Replacements in an antibody Fv against cytochrome C biogenesis protein CcdA

The target was cytochrome C biogenesis protein CcdA from the Bacteroidota/Chlorobiota group: MEKSNELRIVFVTTANFENARQISKILVTEKLAACCSIMQNVTSIFGWEGTIHERNEYMIFIKTSEKRLSELEERIKEMHSDDVPEIISLNIDKSSDSYMQWLLQCTS

The starting Fv, numbered sequentially along each chain, was: VH: QVQLVESGGGVVQPGRSLRLSCAASGFTFSEYFMHWVRQAPGKGLEWVALIWLDGDFKYYSDSVKGRFTISRDNSKNTLYLQLKSLRPDDTAVYYCVGSTFEGTSLVLDHWGQGTLVTVSS VL: DIQMTQSPSSLSASIGDRVTITCRASRHIYKYLNWYQHKPGRAPKLLIYEASKLYAGVPSRFSGSGSGTDFTFTISSLQPEDFATYYCQQANLDRTAFGGGTKVDIK

Computed backbone of the complex, before any changes:
Amino acid sequence: MEKSNELRIVFVTTANFENARQISKILVTEKLAACCSIMQNVTSIFGWEGTIHERNEYMIFIKTSEKRLSELEERIKEMHSDDVPEIISLNIDKSSDSYMQWLLQCTS
Amino acid sequence: QVQLVESGGGVVQPGRSLRLSCAASGFTFSEYFMHWVRQAPGKGLEWVALIWLDGDFKYYSDSVKGRFTISRDNSKNTLYLQLKSLRPDDTAVYYCVGSTFEGTSLVLDHWGQGTLVTVSS
Amino acid sequence: DIQMTQSPSSLSASIGDRVTITCRASRHIYKYLNWYQHKPGRAPKLLIYEASKLYAGVPSRFSGSGSGTDFTFTISSLQPEDFATYYCQQANLDRTAFGGGTKVDIK
């Protein structure tokens, strides 16, 4: 396992599968992400304007590079159905060397 | 040699429909994103529609959304545009355009000669 | 749809002149901008992609710069074959827009 500061995981939630699928295919094809995985049956529970909300939605698990992160965020905002979409990122602390090189190549 | 040959243009009355076709040869059609781009008389180029490699996704300009339908048949190397509810401001030369990536940029690198659509009473 | 505002709409120049054309996007498009040359009766030709990269076989007198919302296209020394209309074009897989075009005429 090789340590890197260049790899990122990004999570994005969407209300419907087709929006998640379009976002995922565009991001990979435009080389803003190496891979997008869509998790179904995500229940989100959150507070908004004094009320607890419960929503079934889809989560896109995106593997990308730090170099692409700001472009990726902007493209997601352009394609997302929500006005204020949930977009968060995490560092990937370590990965196998071959996976790291593949990811960086996909997003070069 | 790369060729894109459009057909199906003509003179039609407002409110009528037309179907444009584009025959492709000299390249691997199924590896190209395909577009329709039009140019009204005395005006600039206007993007109309885009279809992905396998027809999975279709995108339209706001000016034609709901009226035009883009489609492709990769087994026949043919791109189509169905134009419904035509208006006088749809009068233009319609170009068939192939696009692919150059680096990270999507470029429009294969163009046909265009077919004229005239919408008039 | 993204609006691409191109200026000037036309210009007159002499052979050997430096020509500058600008293009502004209505929202941030990073470097996803191409420049095309279009002559009557011919297909448009790609000159510049990714805002600043010269397409293969294109003369080095053509150049582009910019990112974000403001982009510039330059012909360093105008040649007789450069009289044409030039277009900027925003290039994504779900949306495409052209500028209004700049007609470059001989003075």

All structures and effects described here are a structural model's predictions, plausible but unverified by measurement.

The first mutant carried heavy Phe57Met and light Tyr30Phe. Phe57 had rested against target Arg21, Gln22 and Lys25, while Tyr30 lay on target Glu71 and Glu74 and hydrogen-bonded to the Ser70 backbone. With both replacements, the Fv plausibly bound better in the model, and it became the parent sequence. Met57 kept target Gln22 and Lys25, Phe30 traded the hydrogen bond for packing, and heavy Trp52 gained target Thr29. A closer fit may explain the gain, though neither replacement was tested alone.

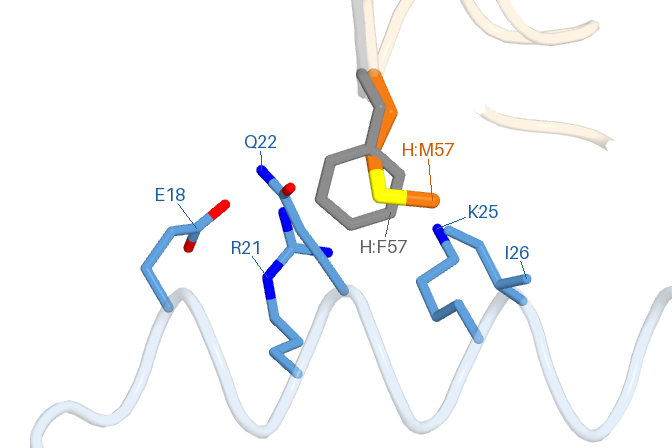
Heavy Phe57Met near target Arg21, Gln22 and Lys25, with the old side chain gray, the new one orange and target residues blue. These views use one predicted model apiece and draw its polar contacts as dashes; a bond that most other predictions lack is treated as absent in the text.

Heavy Asp56Gly/Phe101Leu came with light Phe30Tyr/Arg95Val. Asp56 had formed salt bridges with target Arg21 and Lys25, while Phe101, Phe30 and Arg95 met target Glu30, the Glu71 patch and Glu78, respectively. In the prediction, this mutant appeared to bind less tightly. It docked differently, with Leu101 on target Ile26 and Tyr30 on target Asn16, Asn19 and Ser81. Gly56 and Val95 made no lasting contact, suggesting that the lost charges had helped orient the Fv.

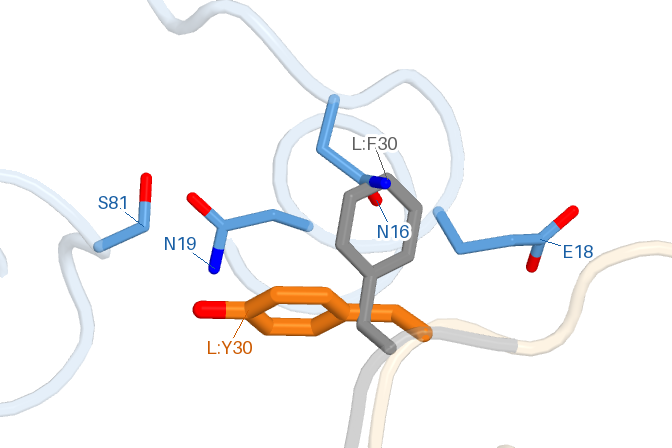
Light Phe30Tyr near target Asn16, Asn19 and Ser81, with the old binder laid onto the new pose.

Next were heavy Asp56Glu/Met57Phe and light Phe30Tyr/Asp94Leu. Besides the contacts already described, these affected Asp94, which touched target Ile26 and paired with Arg75 near Glu30. Predicted binding deteriorated sharply, and no reliable pose emerged. Positions 57 and 30 had merely reverted, so lengthening one acid and removing the other were the likelier causes.

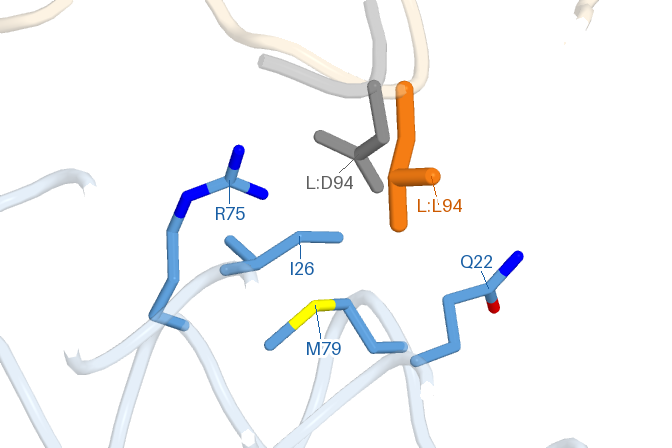
Light Asp94Leu near target Ile26, Arg75 and Met79.

Heavy Asp54Asn/Asp56Ala/Gly103Leu was combined with light Arg27Glu. Asp54 had grazed target Lys25 beside the Asp56 salt bridges, Gly103 had no regular partner, and Arg27 lay against target Glu78. As a result of these replacements, computed affinity fell steeply. The model could not place the Fv with confidence, perhaps because two acids facing a basic patch were gone and a new one faced a glutamate.

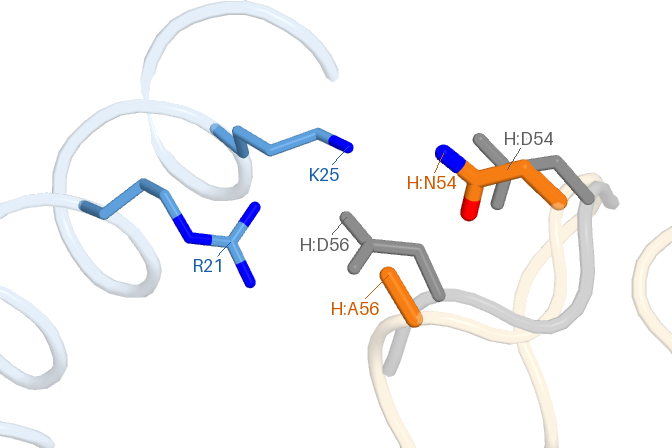
Heavy Asp54Asn/Asp56Ala near target Arg21 and Lys25, laid onto the earlier pose.

Heavy Asp56Trp with light Asn92Lys/Leu93His/Asp94Tyr altered both salt-bridging aspartates. Asn92 had touched target Arg75, and Leu93 had covered target Thr29 and Glu30, its backbone hydrogen-bonding to the latter. Relative to the parent sequence, predicted affinity decreased greatly. No dependable complex formed, possibly because bulky rings displaced the acids and a lysine confronted target Arg75.

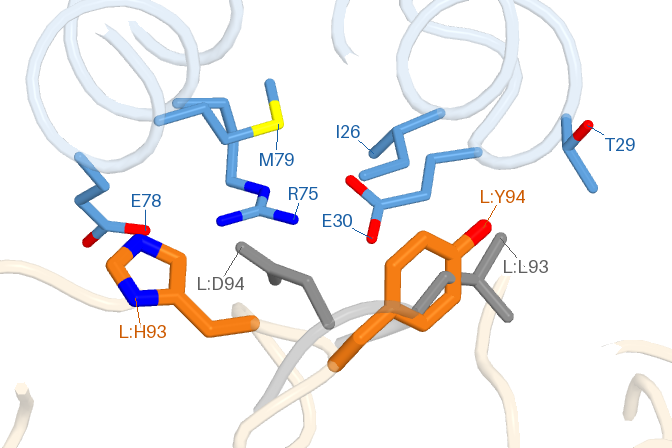
Light Leu93His/Asp94Tyr near target Thr29, Glu30 and Arg75, laid onto the earlier pose.

Heavy Thr104Asn and light Arg27Trp replaced a threonine that brushed target Arg68 and Ser108 and an arginine resting on target Glu78. With these in place, the Fv was expected to bind about the same, and the parent sequence stayed. Both new side chains only skimmed the target, and light Tyr32 gained a hydrogen bond to target Arg68. The old contacts were probably peripheral.

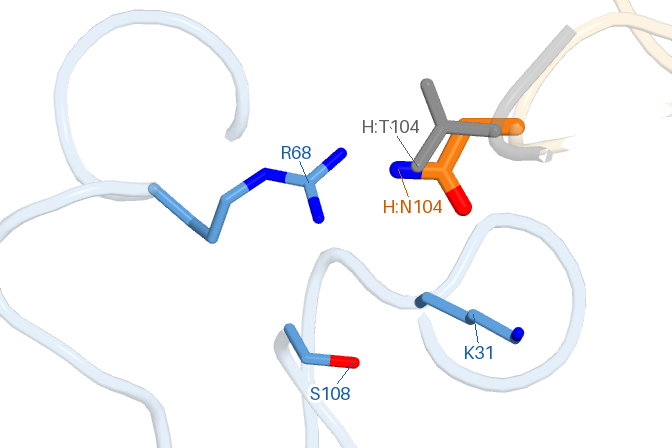
Heavy Thr104Asn near target Lys31, Arg68 and Ser108.

Heavy Tyr59Glu/Thr104Ala accompanied light Lys31Arg. Tyr59 had hydrogen-bonded to target Gln22, whereas Thr104 made only glancing contact and light Lys31 none that persisted. The modelled Fv appeared to bind far less tightly and had no settled pose. Losing the tyrosine, the only firm contact among them, was the likeliest reason.

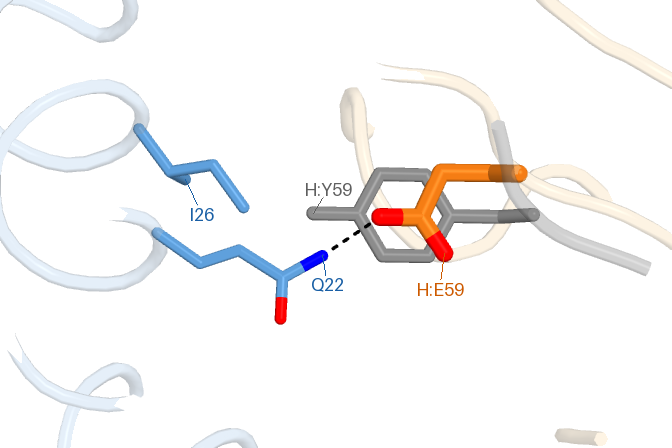
Heavy Tyr59Glu near target Gln22 and Ile26.

Heavy Trp52Gly/Phe101Thr/Gly103Pro replaced a tryptophan spanning target Lys25, Ile26 and Thr29, a phenylalanine on target Glu30, and an unengaged glycine. For this mutant, computed binding deteriorated severely, leaving no trustworthy contacts to inspect. Glycine presumably could not fill the indole's space, and proline may have distorted CDR-H3.

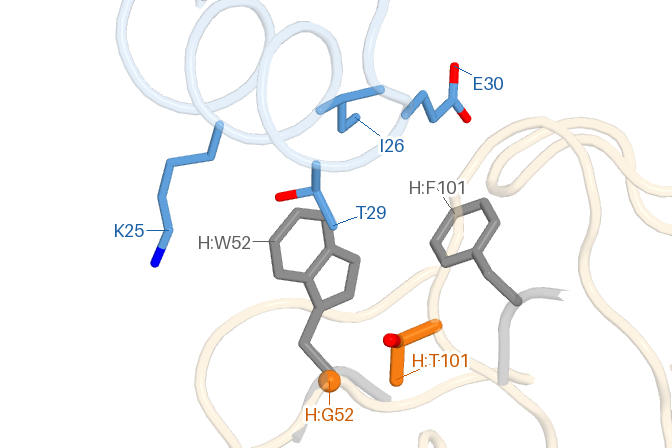
Heavy Trp52Gly/Phe101Thr near target Lys25, Ile26, Thr29 and Glu30, laid onto the earlier pose.

Heavy Tyr59Gly/Gly103Asn and light Phe30Arg changed the partner of target Gln22, the same free glycine, and the ring on target Ser70, Glu71 and Glu74. As a result, predicted affinity decreased. Arg30 paired with target Glu71 and bonded to the Glu30 backbone, but sat near the like-charged Arg68. Gly59 lost its contact, heavy Phe101 left target Glu30, and light Tyr32 and Arg95 lost hydrogen bonds, which together probably outweighed the new salt bridge.

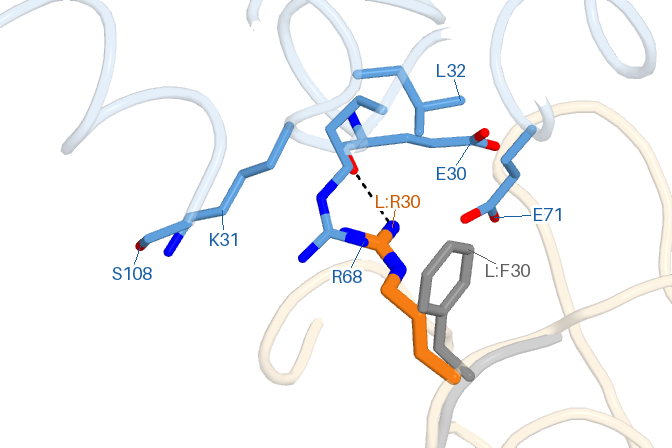
Light Phe30Arg near target Glu30, Arg68 and Glu71, with the old binder laid onto the new pose.

In heavy Asp54Gly with light Leu93Asn, the aspartate had only just reached target Lys25, while the leucine lay across target Thr29 and Glu30. Compared with the parent sequence, expected affinity was far lower, and the docking became uncertain. Loss of leucine's nonpolar packing was a likely cause, although glycine could also have loosened CDR-H2.

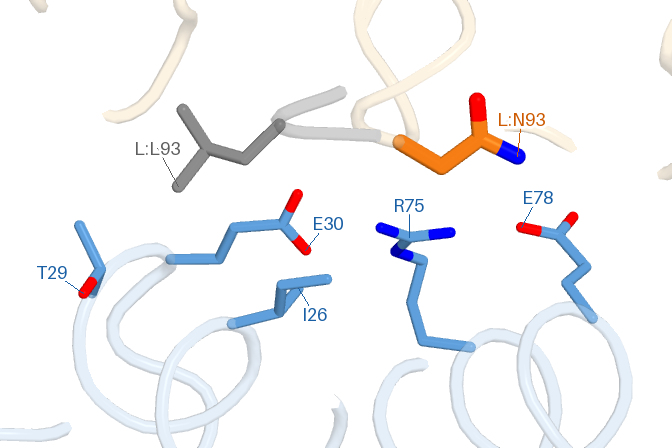
Light Leu93Asn near target Thr29 and Glu30, laid onto the earlier pose.

Heavy Ser99Gly/Thr104Leu/Leu108Phe was joined by light Asp94Asn. Of the heavy residues only Thr104 had even brushed the target, while Asp94 sat between target Arg75 and Glu30. With these in place, the Fv was predicted to bind better and became the parent sequence. Leu104 settled against target Lys31, while Gly99 and Phe108 stayed unengaged. Asn94 kept target Ile26 and hydrogen-bonded to Arg75, though light Arg95 lost its bond to the target Glu78 backbone. Added packing and relief of repulsion from target Glu30 may both have contributed.

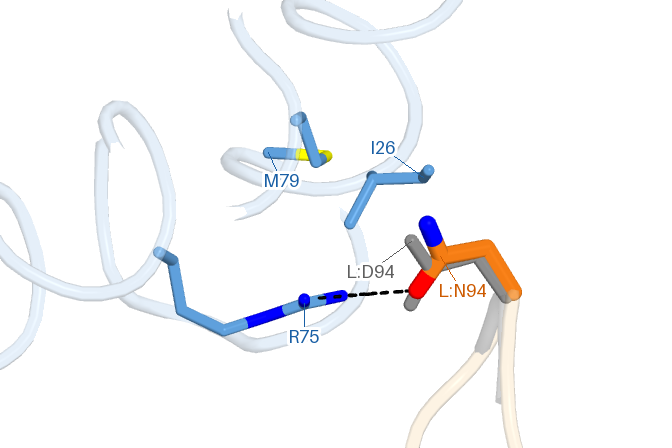
Light Asp94Asn near target Ile26, Arg75 and Met79.

Heavy Glu31Asp/Thr100Asn and light Thr96Ser involved residues with no sustained target contact. The modelled mutant appeared to bind about as tightly and was not kept. The new residues found no partners either, which probably explained the result.

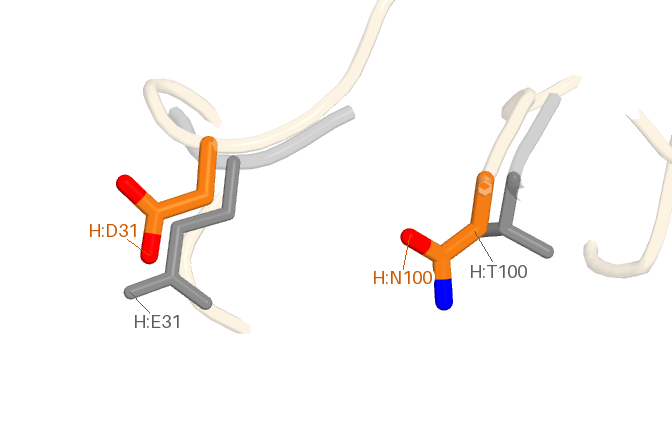
Heavy Glu31Asp/Thr100Asn, with no target residue close enough to draw.

Heavy Glu31Asp/Leu53Asn with light Thr96Ser likewise replaced residues that had no stable hold on the target. Predicted binding improved, and this mutant became the parent sequence. The new residues remained unengaged, but heavy Asp54 now formed a salt bridge with target Lys25. Comparison with the preceding mutant pointed to Leu53Asn, which may have repositioned the neighboring acid.

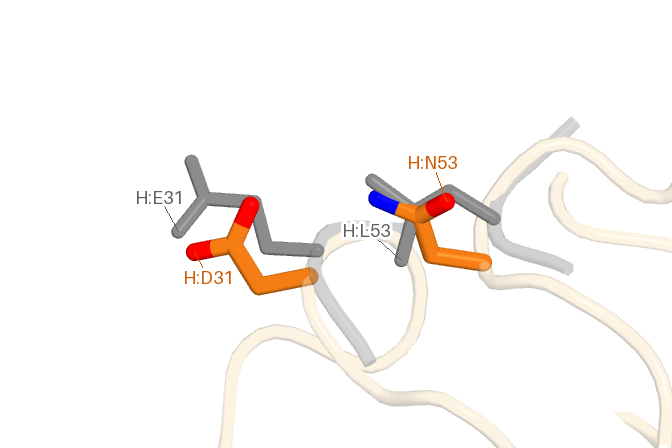
Heavy Glu31Asp/Leu53Asn, with no target residue within drawing distance.

Heavy Asp54Glu and light Asn92Arg/Leu93Gln altered that bridging acid and the residues lying on target Arg75, Thr29 and Glu30. As a result, computed affinity dropped greatly, with no convincing pose. An arginine facing target Arg75, a polar substitute for leucine or an overlong acid could each have been responsible.

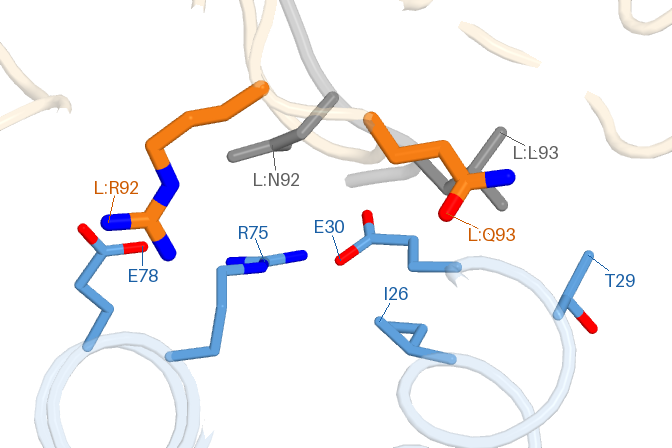
Light Asn92Arg/Leu93Gln near target Thr29, Glu30 and Arg75, laid onto the earlier pose.

Heavy Leu104Val came with light Leu93Arg/Asn94Ser/Arg95Phe. On the target, Leu104 had touched Lys31, Leu93 had covered Thr29 and Glu30, Asn94 had met Ile26 and Arg75, and Arg95 had formed a salt bridge with Glu78. Against the parent sequence, predicted affinity decreased. Arg93 paired with target Glu30, Ser94 still bonded to target Arg75, and light Asn92 gained hydrogen bonds. These apparently did not offset losing the backbone bond at light 93, the packing on target Lys31 and Ile26, and the Glu78 bridge.

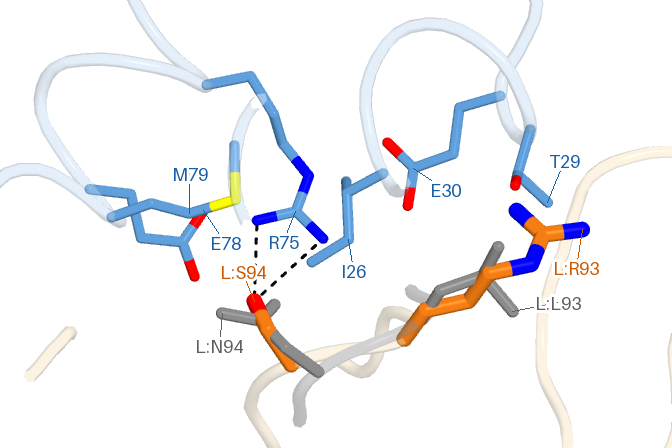
Light Leu93Arg/Asn94Ser near target Ile26, Glu30 and Arg75.

Heavy Tyr59Leu/Leu104Met replaced the partners of target Gln22 and Lys31. With both in place, the Fv plausibly bound worse in the model. Met104 reached target Lys31 and Arg68, and other heavy residues gained packing, but Leu59 lost contact and light Asn94 left target Ile26. The missing tyrosine hydrogen bond was a likely cause, consistent with both earlier mutants at that position.

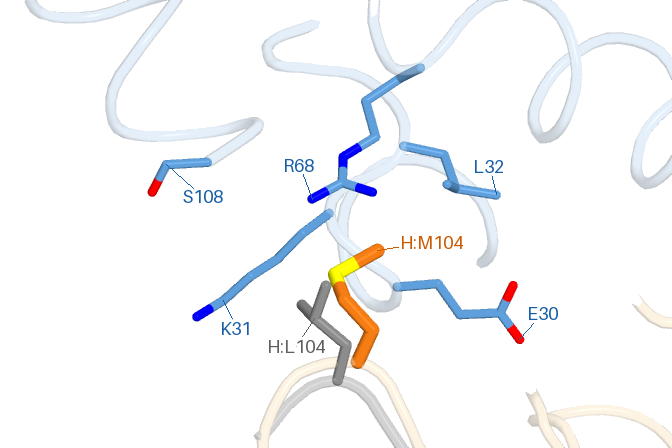
Heavy Leu104Met near target Lys31 and Arg68.

The best design carried heavy Glu31Asp/Leu53Asn/Phe57Met/Ser99Gly/Thr104Leu/Leu108Phe and light Tyr30Phe/Asp94Asn/Thr96Ser. It was predicted to bind far better than the starting Fv, with moderate confidence in its interface. Its sequence was: VH: QVQLVESGGGVVQPGRSLRLSCAASGFTFSDYFMHWVRQAPGKGLEWVALIWNDGDMKYYSDSVKGRFTISRDNSKNTLYLQLKSLRPDDTAVYYCVGGTFEGLSLVFDHWGQGTLVTVSS VL: DIQMTQSPSSLSASIGDRVTITCRASRHIFKYLNWYQHKPGRAPKLLIYEASKLYAGVPSRFSGSGSGTDFTFTISSLQPEDFATYYCQQANLNRSAFGGGTKVDIK

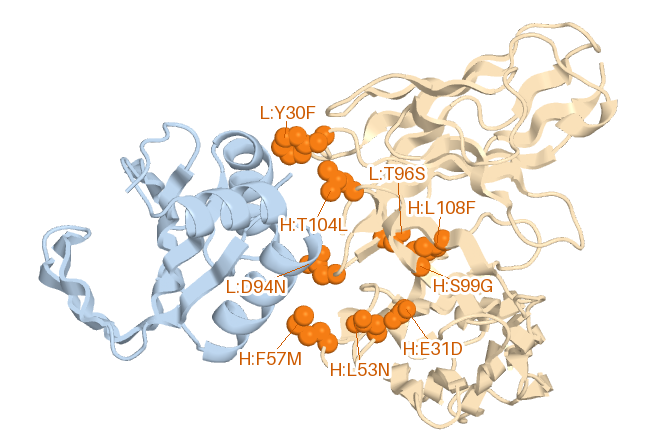
The final complex, with the target pale blue, the binder pale orange and side chains differing from the start as orange spheres.

Because replacements always came in groups, the preference at any one position remained an inference. On the heavy chain, the predictions favored aspartates at 54 and 56 facing target Lys25 and Arg21, with asparagine beside them at 53. They also favored Trp52 across target Lys25, Ile26 and Thr29, Met57 and a hydrogen-bonding Tyr59 at target Gln22, and Leu104 on target Lys31.

On the light chain, they favored aromatic Phe30 and Tyr32 around target Glu71, nonpolar Leu93 on target Thr29 and Glu30, neutral amides at 92 and 94 beside target Arg75, and Arg95 opposite target Glu78. They disfavored every mutant that replaced heavy Trp52, Asp54, Asp56 or Tyr59 or light Leu93 or Arg95, or that put a positive charge at light 92. A new salt bridge was not enough when established packing and hydrogen bonds were lost along with it.